# A nanobody against a bacterial NTF2 family protein

The target is a bacterial protein of the nuclear transport factor 2 (NTF2) family, and the sequence here may be just one domain of it. The site combines an exposed loop and its flanking strands, a helix bearing two arginines, and a largely hydrophobic stretch near the C-terminus. All the structures and binding effects described here are computed, and none has been measured.

Target sequence: MRIQVTSVVEKYIDAVRRNDPKNLPIHPEVIGVFPMNTYQGAVAFIEATERFARIVKHIEIIRLVVDGEHCVALLNIDTTFGTIPFAEHIHVVDGQIVSVRGYYDPRPMLVGQT

Starting nanobody: EVQLVESGGGLVQPGGSLRLSCAASGYTEFIDINGWYRQAPGKGREFVAAISSGGRTAYADSVKGRFTISRDNSKNTVYLQMNSLRAEDTAVYYCAALSFGRKPKRYWGQGTQVTVSS

This is the structural model for those sequences.
């Protein structure tokens, strides 16, 4: 279980790095909850992940914290808006991502560069 | 290119209300965030409010509880309802649109003047 959850989460992070999320093991009813948006269903989730991936320059994994089916990924994400400390709570059931919750300060993106 | 046109500014007494509108046209790309910014004379442009494509909102502390951002997707228009206006709200108000990409673009309107004066 811990190894399976970690493997899925690392695959998710790598897919963001490569902007290639279409082959992720995503439950059809996945829910994504982020400071500025909520996404329901695999189509909306994948499209949102593609748009986010376009602004990502680099992802540093600080730590993965696993508890059963749940992982919190502590990250520094280097974006076109600067480096953003990021925590993602990812829930994996039967090898599929069923939810992702992102925790970050969205204000750098709001104030941003012109 | 996205073009943004603000309207609804004017002169108002302290404690009064105004509703700003920002009409958008020229959609060649998905807009991830709409926002309002303001610039008082001699100061930098400051963030006021934002609304995401999914309808989530954020506000500067100085306007929380007094200002409300909203969007009517059928009209491609973003609004800023400004209540309980104060002299320090006097500024040129700009709407903005942000699109994510490898080179994210922020589009600006030309601004509308809001003056709060006794």
């Amino acid at each position: 279980m811990r190894i399976q959850v970690t493997s899925v989460v690392e695959k998710y992070i790598d897919a963001v790095r490569r902007n290639d999320p279409k082959n992720l093991p995503i439950h059809p009813e996945v829910i994504g909850v982020f400071p500025m948006n909520t996404y329901q269903g695999a189509v909306a989730f994948i499209e949102a992940t593609e748009r986010f991936a376009r602004i990502v320059k680099h992802i540093e994994i600080i730590r993965l914290v696993v508890d059963g089916e749940h992982c919190v990924a502590l990250l520094n994400i280097d974006t076109t808006f600067g480096t953003i400390p990021f925590a993602e709570h990812i829930h994996v059931v039967d090898g599929q991502i069923v939810s992702v919750r992102g925790y970050y300060d969205p204000r750098p993106m709001l104030v941003g560069q012109t | 290119e996205v073009q943004l046109v603000e309207s609804g500014g004017g002169l108002v007494q302290p404690g009064g209300s105004l509703r700003l509108s920002c009409a958008a046209s020229g959609y060649t790309e998905f807009i991830d965030i709409n926002g309002w910014y303001r610039q008082a004379p001699g100061k930098g442009r400051e963030f006021v409010a934002a609304i995401s494509s999914g309808g989530r909102t954020a506000y500067a502390d100085s306007v929380k509880g007094r200002f409300t951002i909203s969007r009517d997707n059928s009209k491609n228009t973003v609004y800023l309802q400004m209540n309980s206006l104060r002299a320090e709200d006097t500024a040129v108000y700009y709407c903005a649109a942000l699109s994510f990409g490898r080179k994210p673009k922020r589009y600006w309107g030309q601004g509308t003047q809001v003056t709060v004066s006794s």

Numbering runs sequentially along each chain, without an antibody scheme. Mutations are always in the nanobody, and each variant is built on and compared with the current lead, initially the starting design.

## CDR2 and CDR3 across the site

Ser52Ile/Leu98Phe/Arg106His scores below the starting design. In that design, Ser52 hydrogen bonds to the target's Met36 backbone and Asn37, Leu98 rests on its Phe81, and Arg106 bonds to its backbone from Met109 to Val111. The variant has no reliable pose, so lost hydrogen bonds are only a possible explanation.

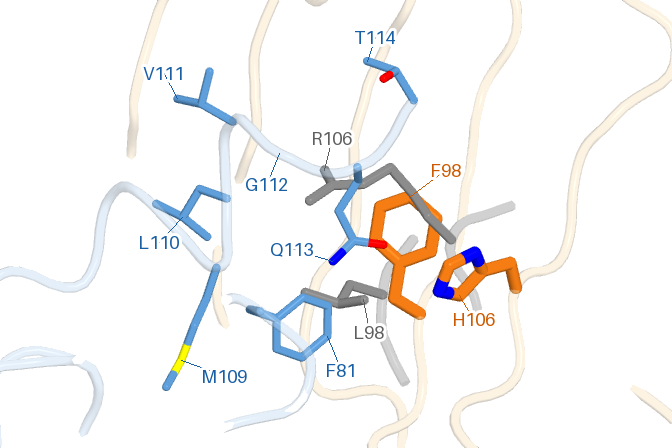
Arg106His and Leu98Phe near target Phe81 and Met109 to Val111, with old side chains in gray, new ones in orange and target residues in blue. These views use one predicted model apiece and draw its polar contacts as dashes; the discussion ignores those that don't recur across predictions.

Ala50Phe/Leu98Tyr/Pro104Ser also comes in below the start. The original Ala50 sits against target Leu110, while Leu98 and Pro104 share target Phe81. Two new aromatic rings may crowd these surfaces, but the model cannot place the variant with confidence.

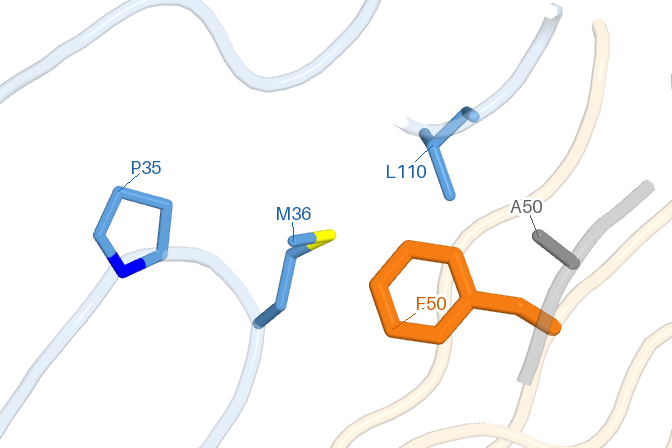
Ala50Phe beside target Pro35, Met36 and Leu110.

Asp32Asn/Ser52Arg/Arg102Tyr falls far below the start. It removes the charge behind Asp32's salt bridge to target Arg51 and puts a long cation where serine meets target Met36 and Asn37. Arg102 has no stable contact to lose. No dependable pose emerges, although the first two mutations seem the likelier causes.

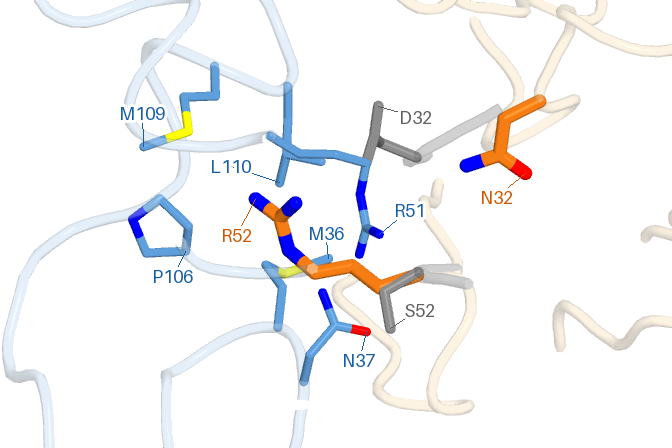
Ser52Arg and Asp32Asn laid onto the earlier design's pose, near target Met36, Asn37 and Arg51.

Ser52Asp/Arg56Tyr/Arg106Asp scores far below the start as well. Arg56 normally lies along target Met36 and Asn37 and hydrogen bonds to Thr38. The aspartates at 52 and 106 would face target backbone, whose carbonyls they cannot donate hydrogen bonds to. That may matter, but the pose is too uncertain to tell.

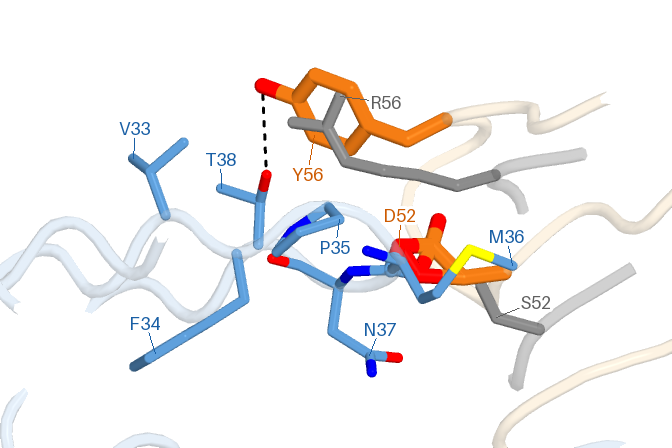
Arg56Tyr and Ser52Asp at the target segment from Val33 to Thr38.

With Phe30Ser/Arg56Lys/Arg106Leu, the result is below the start. Serine lacks the ring that Phe30 lays on target Arg51, lysine offers fewer hydrogen-bonding options than Arg56, and a leucine side chain cannot reproduce Arg106's bonds to the target backbone. Without a trustworthy pose, these effects cannot be separated.

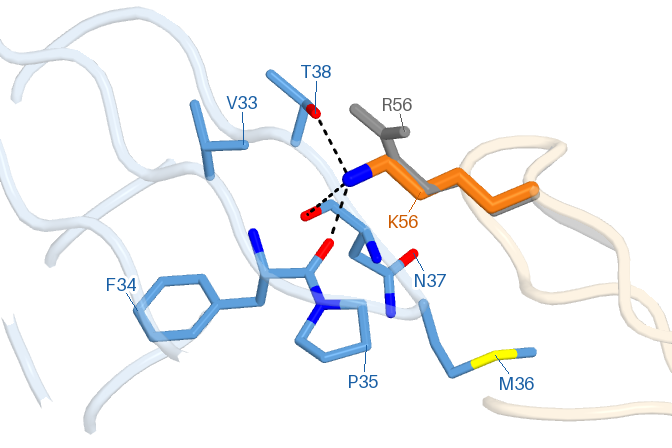
Arg56Lys alongside target Met36, Asn37 and Thr38.

Gly54Gln/Phe100Leu/Arg106Asn scores above the start and becomes the current lead. Gly54 offers only a backbone bond to target Asn37, whereas glutamine packs on that residue, hydrogen bonds to it and reaches the Thr38 backbone. Leu100 keeps target Ile55, trades Phe81 and Met109 for Arg51, and makes a backbone bond to target Arg54. Asn106 rests on target Phe81 in place of the arginine's backbone bonds. Better engagement of the loop and helix plausibly helps, though no mutation is tested alone.

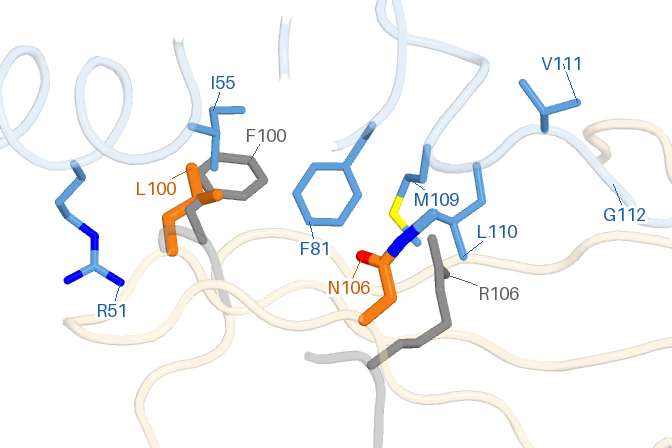
Arg106Asn and Phe100Leu among target Arg51, Ile55, Phe81 and Met109 to Val111.

## CDR1 and its neighbors, from Arg51 to Leu110

Phe30Leu scores level with the current lead and is not kept. Phenylalanine packs on target Arg51, while leucine hardly reaches it. This contact apparently contributes little to predicted binding.

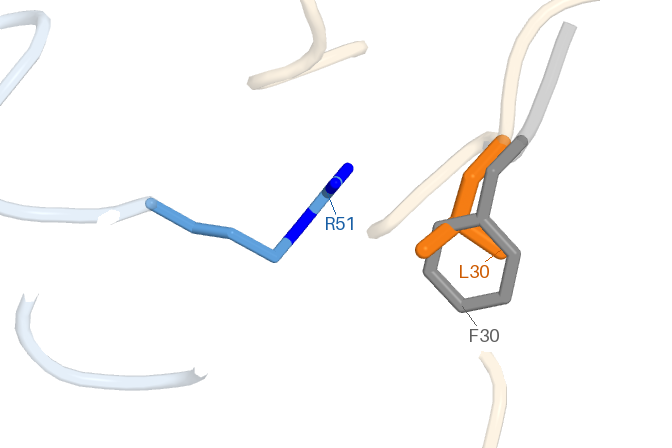
Phe30Leu next to target Arg51.

Ile33Leu scores far above the current lead and replaces it. In the outgoing lead, Ile33 packs only on target Met36, but leucine reaches the target's Met36, Pro106 and Leu110 together. The nanobody's Ser53 and Gln54 also gain hydrogen bonds to target Asn37, although its Tyr37 loses one to the Leu110 backbone. The two side chains are isomers, so shape is the likely reason: branching one carbon farther out seems to let leucine bridge the loop and the C-terminal helix.

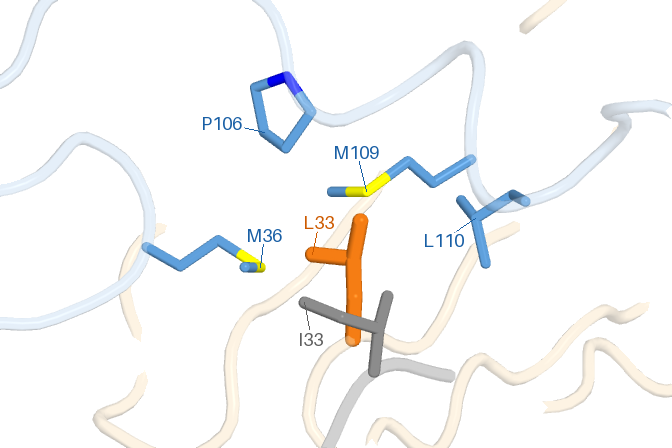
Ile33Leu among target Met36, Pro106, Met109 and Leu110.

Leu33Trp/Ser52Asp/Leu98Tyr lands far below the new lead. It swaps two packed leucines for large aromatics, one between target Met36 and Leu110 and one at Phe81 and Met109, and puts a charge beside the Met36 backbone. Crowding is a reasonable guess, with no reliable pose to confirm it.

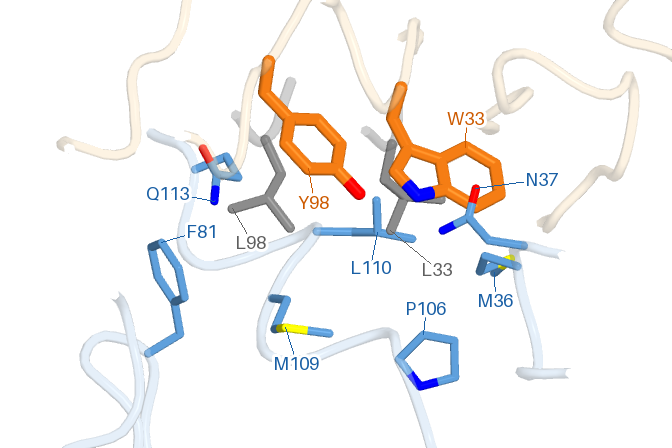
Leu33Trp and Leu98Tyr near target Met36, Phe81, Pro106, Met109 and Leu110.

Phe30Val/Gly35Leu/Arg102Lys scores far below the current lead. Val30 only grazes target Arg51, and Lys102, like the arginine, scarcely meets target Arg54. Leu35 packs on target Leu110, which glycine merely brushes, but the nanobody's Leu33 loses both Leu110 and Pro106. Since weakening the contact at position 30 is tolerated alone, I suspect the bulk at 35 displaces a more useful interaction.

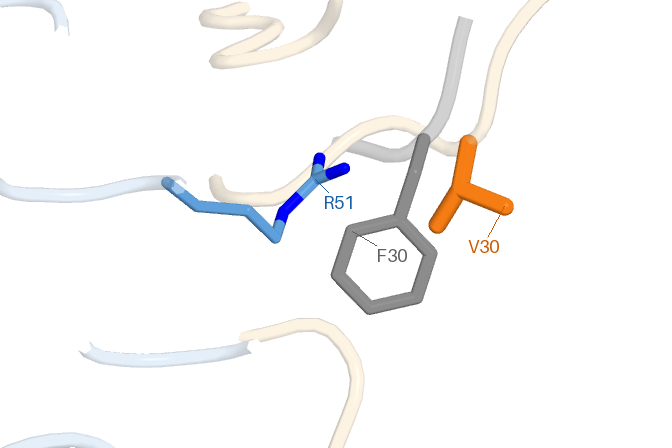
Phe30Val beside target Arg51.

## The Asn37 loop and the hydrophobic patch

Ser53Asn comes out below the current lead. Both side chains hydrogen bond to target Asn37, so the local contact does not explain the drop. Farther away, the nanobody's Asn106 and Trp108 lose bonds to the target backbone at Gly112 and Leu110 respectively, which may reflect a small shift in the pose.

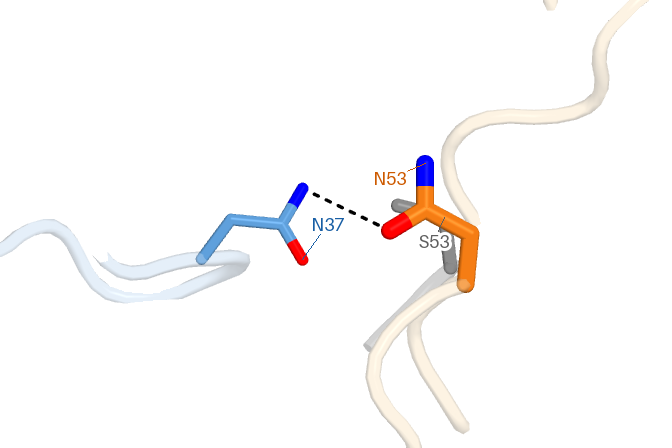
Ser53Asn next to target Asn37.

For Phe30His/Leu33Ile/Lys105Thr, the score is far below the current lead. His30 has little contact with target Arg51, and Thr105 loses lysine's marginal touch on Phe81. Ile33 gives up packing on target Met36, Pro106 and Leu110, and the bonds from Ser53 and Gln54's backbone to target Asn37 disappear. Given the effect of Ile33Leu alone, its reversal probably explains much of this.

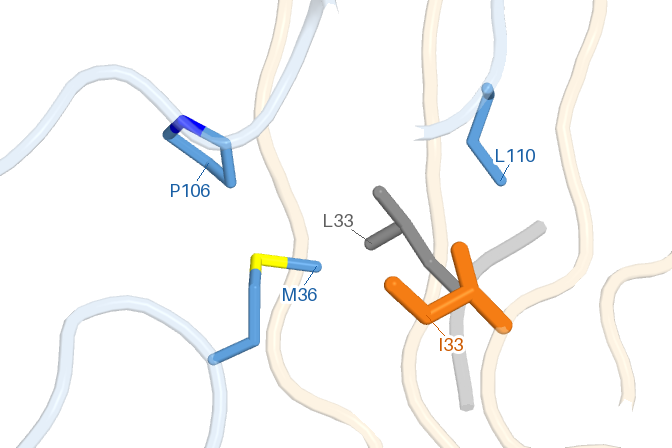
Leu33Ile among target Met36, Pro106 and Leu110.

Asp32Glu/Ser99Asp/Lys105Arg scores above the current lead and is carried forward. The longer Glu32 hydrogen bonds to target Asn37 in place of aspartate's salt bridge to Arg51, and the nanobody's Ala58 gains packing on target Met36. Position 99 has no lasting target contact before or after, and 105 still only skims Phe81. Glu32 shows the clearest change, but the gain belongs to the three together.

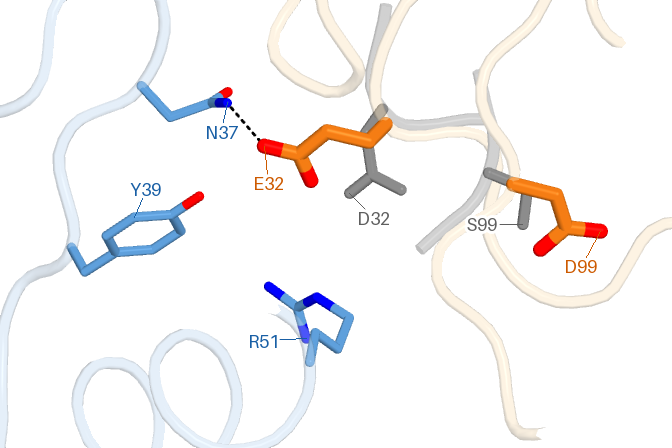
Asp32Glu and Ser99Asp, with target Asn37, Tyr39 and Arg51.

Leu98Glu drops far below the current lead. Leucine packs on target Phe81 and Met109, and with glutamate the model finds no convincing pose. Burying a carboxylate against those nonpolar side chains would cost it its water without supplying a partner, which likely explains the result.

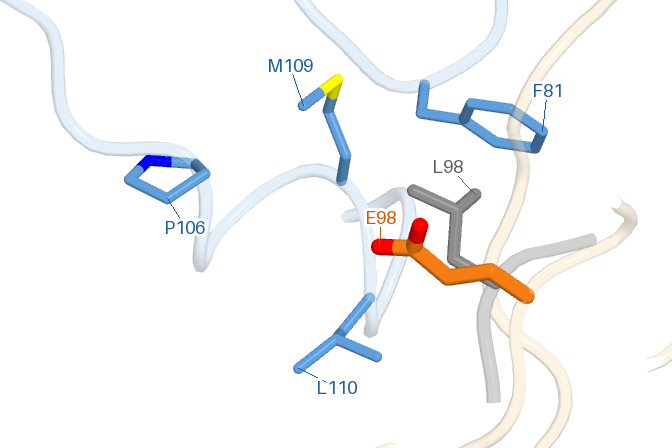
Leu98Glu laid onto the earlier design's pose, near target Phe81, Pro106, Met109 and Leu110.

Ser53Asp ties roughly with the current lead, which stays. Aspartate loses serine's hydrogen bond to target Asn37, and Gln54's backbone bond to it goes too, while Glu32 picks up target Tyr39 and Arg51. These changes may offset each other. As Asn53 keeps the bond yet fares worse, that bond alone does not seem to decide the outcome.

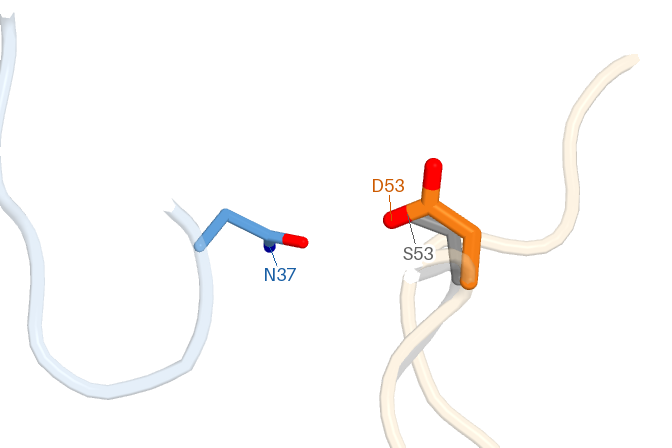
Ser53Asp beside target Asn37.

Gly35Ala/Leu98Lys/Gly101Leu scores far below the current lead. It adds a methyl near target Leu110, puts a charge at target Phe81 and Met109, and enlarges a glycine whose backbone bonds to target Arg54. The pose is unresolved. Lys98 is a natural suspect after the glutamate result, though either glycine could matter too.

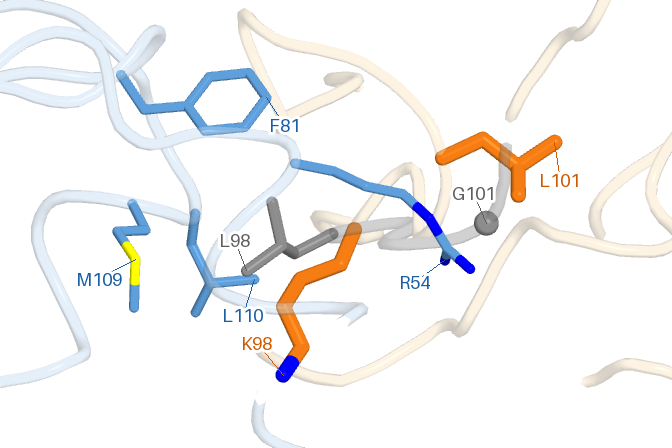
Leu98Lys and Gly101Leu laid onto the earlier design's pose, near target Arg54, Phe81, Met109 and Leu110.

Glu32Ile/Gly35Ser/Ser52Thr ends up far below the current lead. Ile32 packs on target Met36 instead of bonding to Asn37, and Thr52 keeps serine's Met36 contacts but also loses Asn37. Ser35 stays marginal at target Leu110, while Leu33 slips off target Pro106. Both the thinner hydrogen bonding and the disturbed packing may contribute.

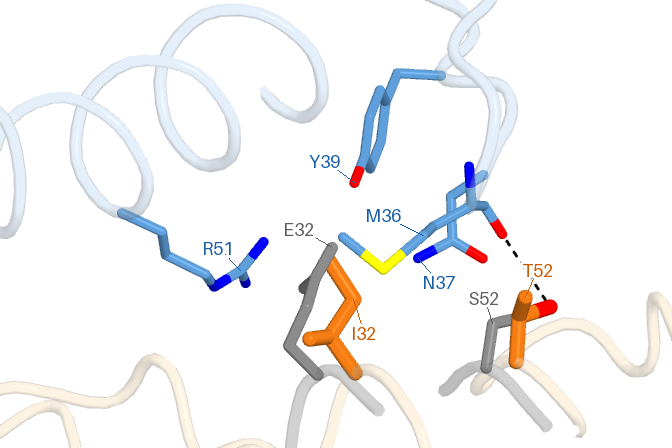
Ser52Thr and Glu32Ile near target Met36, Asn37, Tyr39 and Arg51.

Glu32Asp/Ser52Ala/Asn106Asp likewise scores far below the current lead. Asp32 returns from target Asn37 to the Arg51 salt bridge, and Ala52 still touches Met36 but has no hydroxyl for hydrogen bonding. In the lead, Asn106 bonds to the backbone of target Met109 and Leu110; aspartate lacks its amide donor and keeps only the Phe81 packing. Leu33 also loses target Met36 and Pro106, so the damage appears spread across the site.

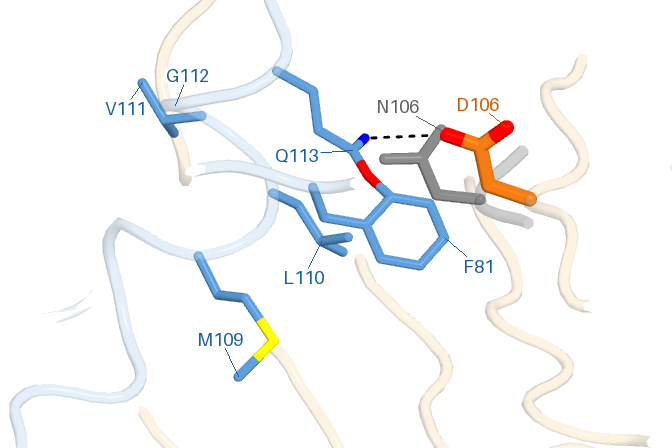
Asn106Asp near target Phe81 and Met109 to Gln113.

Ile51Val scores about the same as the current lead and is not adopted. Either side chain makes only glancing contact with target Met36, so removing one carbon plausibly matters little. Glu32 gains a bond to target Tyr39 as Gln54 loses its backbone bond to Asn37.

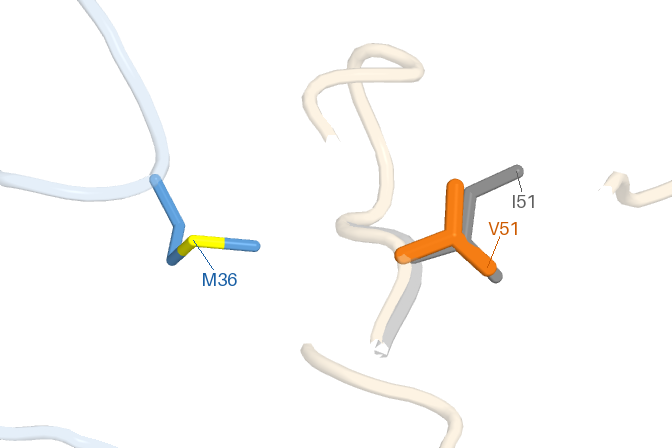
Ile51Val beside target Met36.

## The interface as a whole

The best design carries Asp32Glu/Ile33Leu/Gly54Gln/Ser99Asp/Phe100Leu/Lys105Arg/Arg106Asn. It scores far above the start, and its interface is predicted with confidence.

Final nanobody: EVQLVESGGGLVQPGGSLRLSCAASGYTEFIELNGWYRQAPGKGREFVAAISSQGRTAYADSVKGRFTISRDNSKNTVYLQMNSLRAEDTAVYYCAALDLGRKPRNYWGQGTQVTVSS

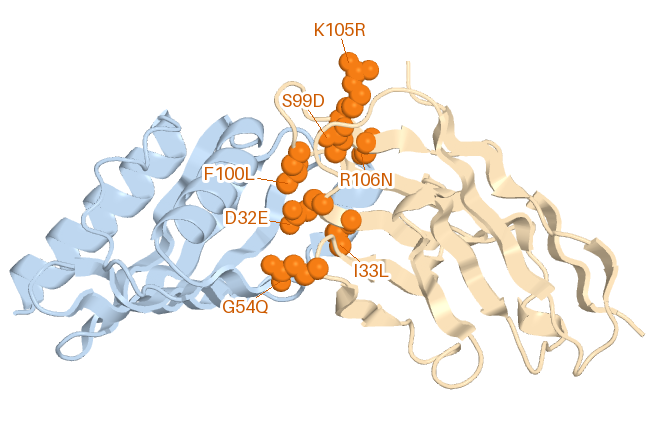
The whole final complex, with the target in pale blue, the nanobody in pale orange and the side chains that differ from the start as orange spheres.

The predictions favor moderately sized aliphatic side chains on the target's hydrophobic surfaces. The best-supported nanobody positions are Leu33, spanning target Met36, Pro106 and Leu110, and Leu98, on target Phe81 and Met109. Leu100 and Pro104 add packing on target Ile55.

Around that core, the models favor hydrogen-bonding groups. The nanobody's Glu32, Ser52, Ser53, Gln54 and Arg56 surround the target loop at Met36 to Thr38. Its Asn106 and framework Tyr37 bond to the backbone of the C-terminal helix, and the backbone at 100 and 101 meets target Arg54. Support for these choices comes mostly from modelled contacts and combined mutations. There is some latitude elsewhere, with Leu30, Val51 and Asp53 each tolerated.

The clearest things to avoid, by these predictions, are isoleucine at 33, glutamate at 98 and asparagine at 53. Every variant that replaces Ser52 or Gly35, or puts an aromatic or lysine at 98, also scores lower, though always alongside other mutations. The models favor keeping 35 and 52 small, 98 aliphatic, and a hydrogen-bond donor at 106.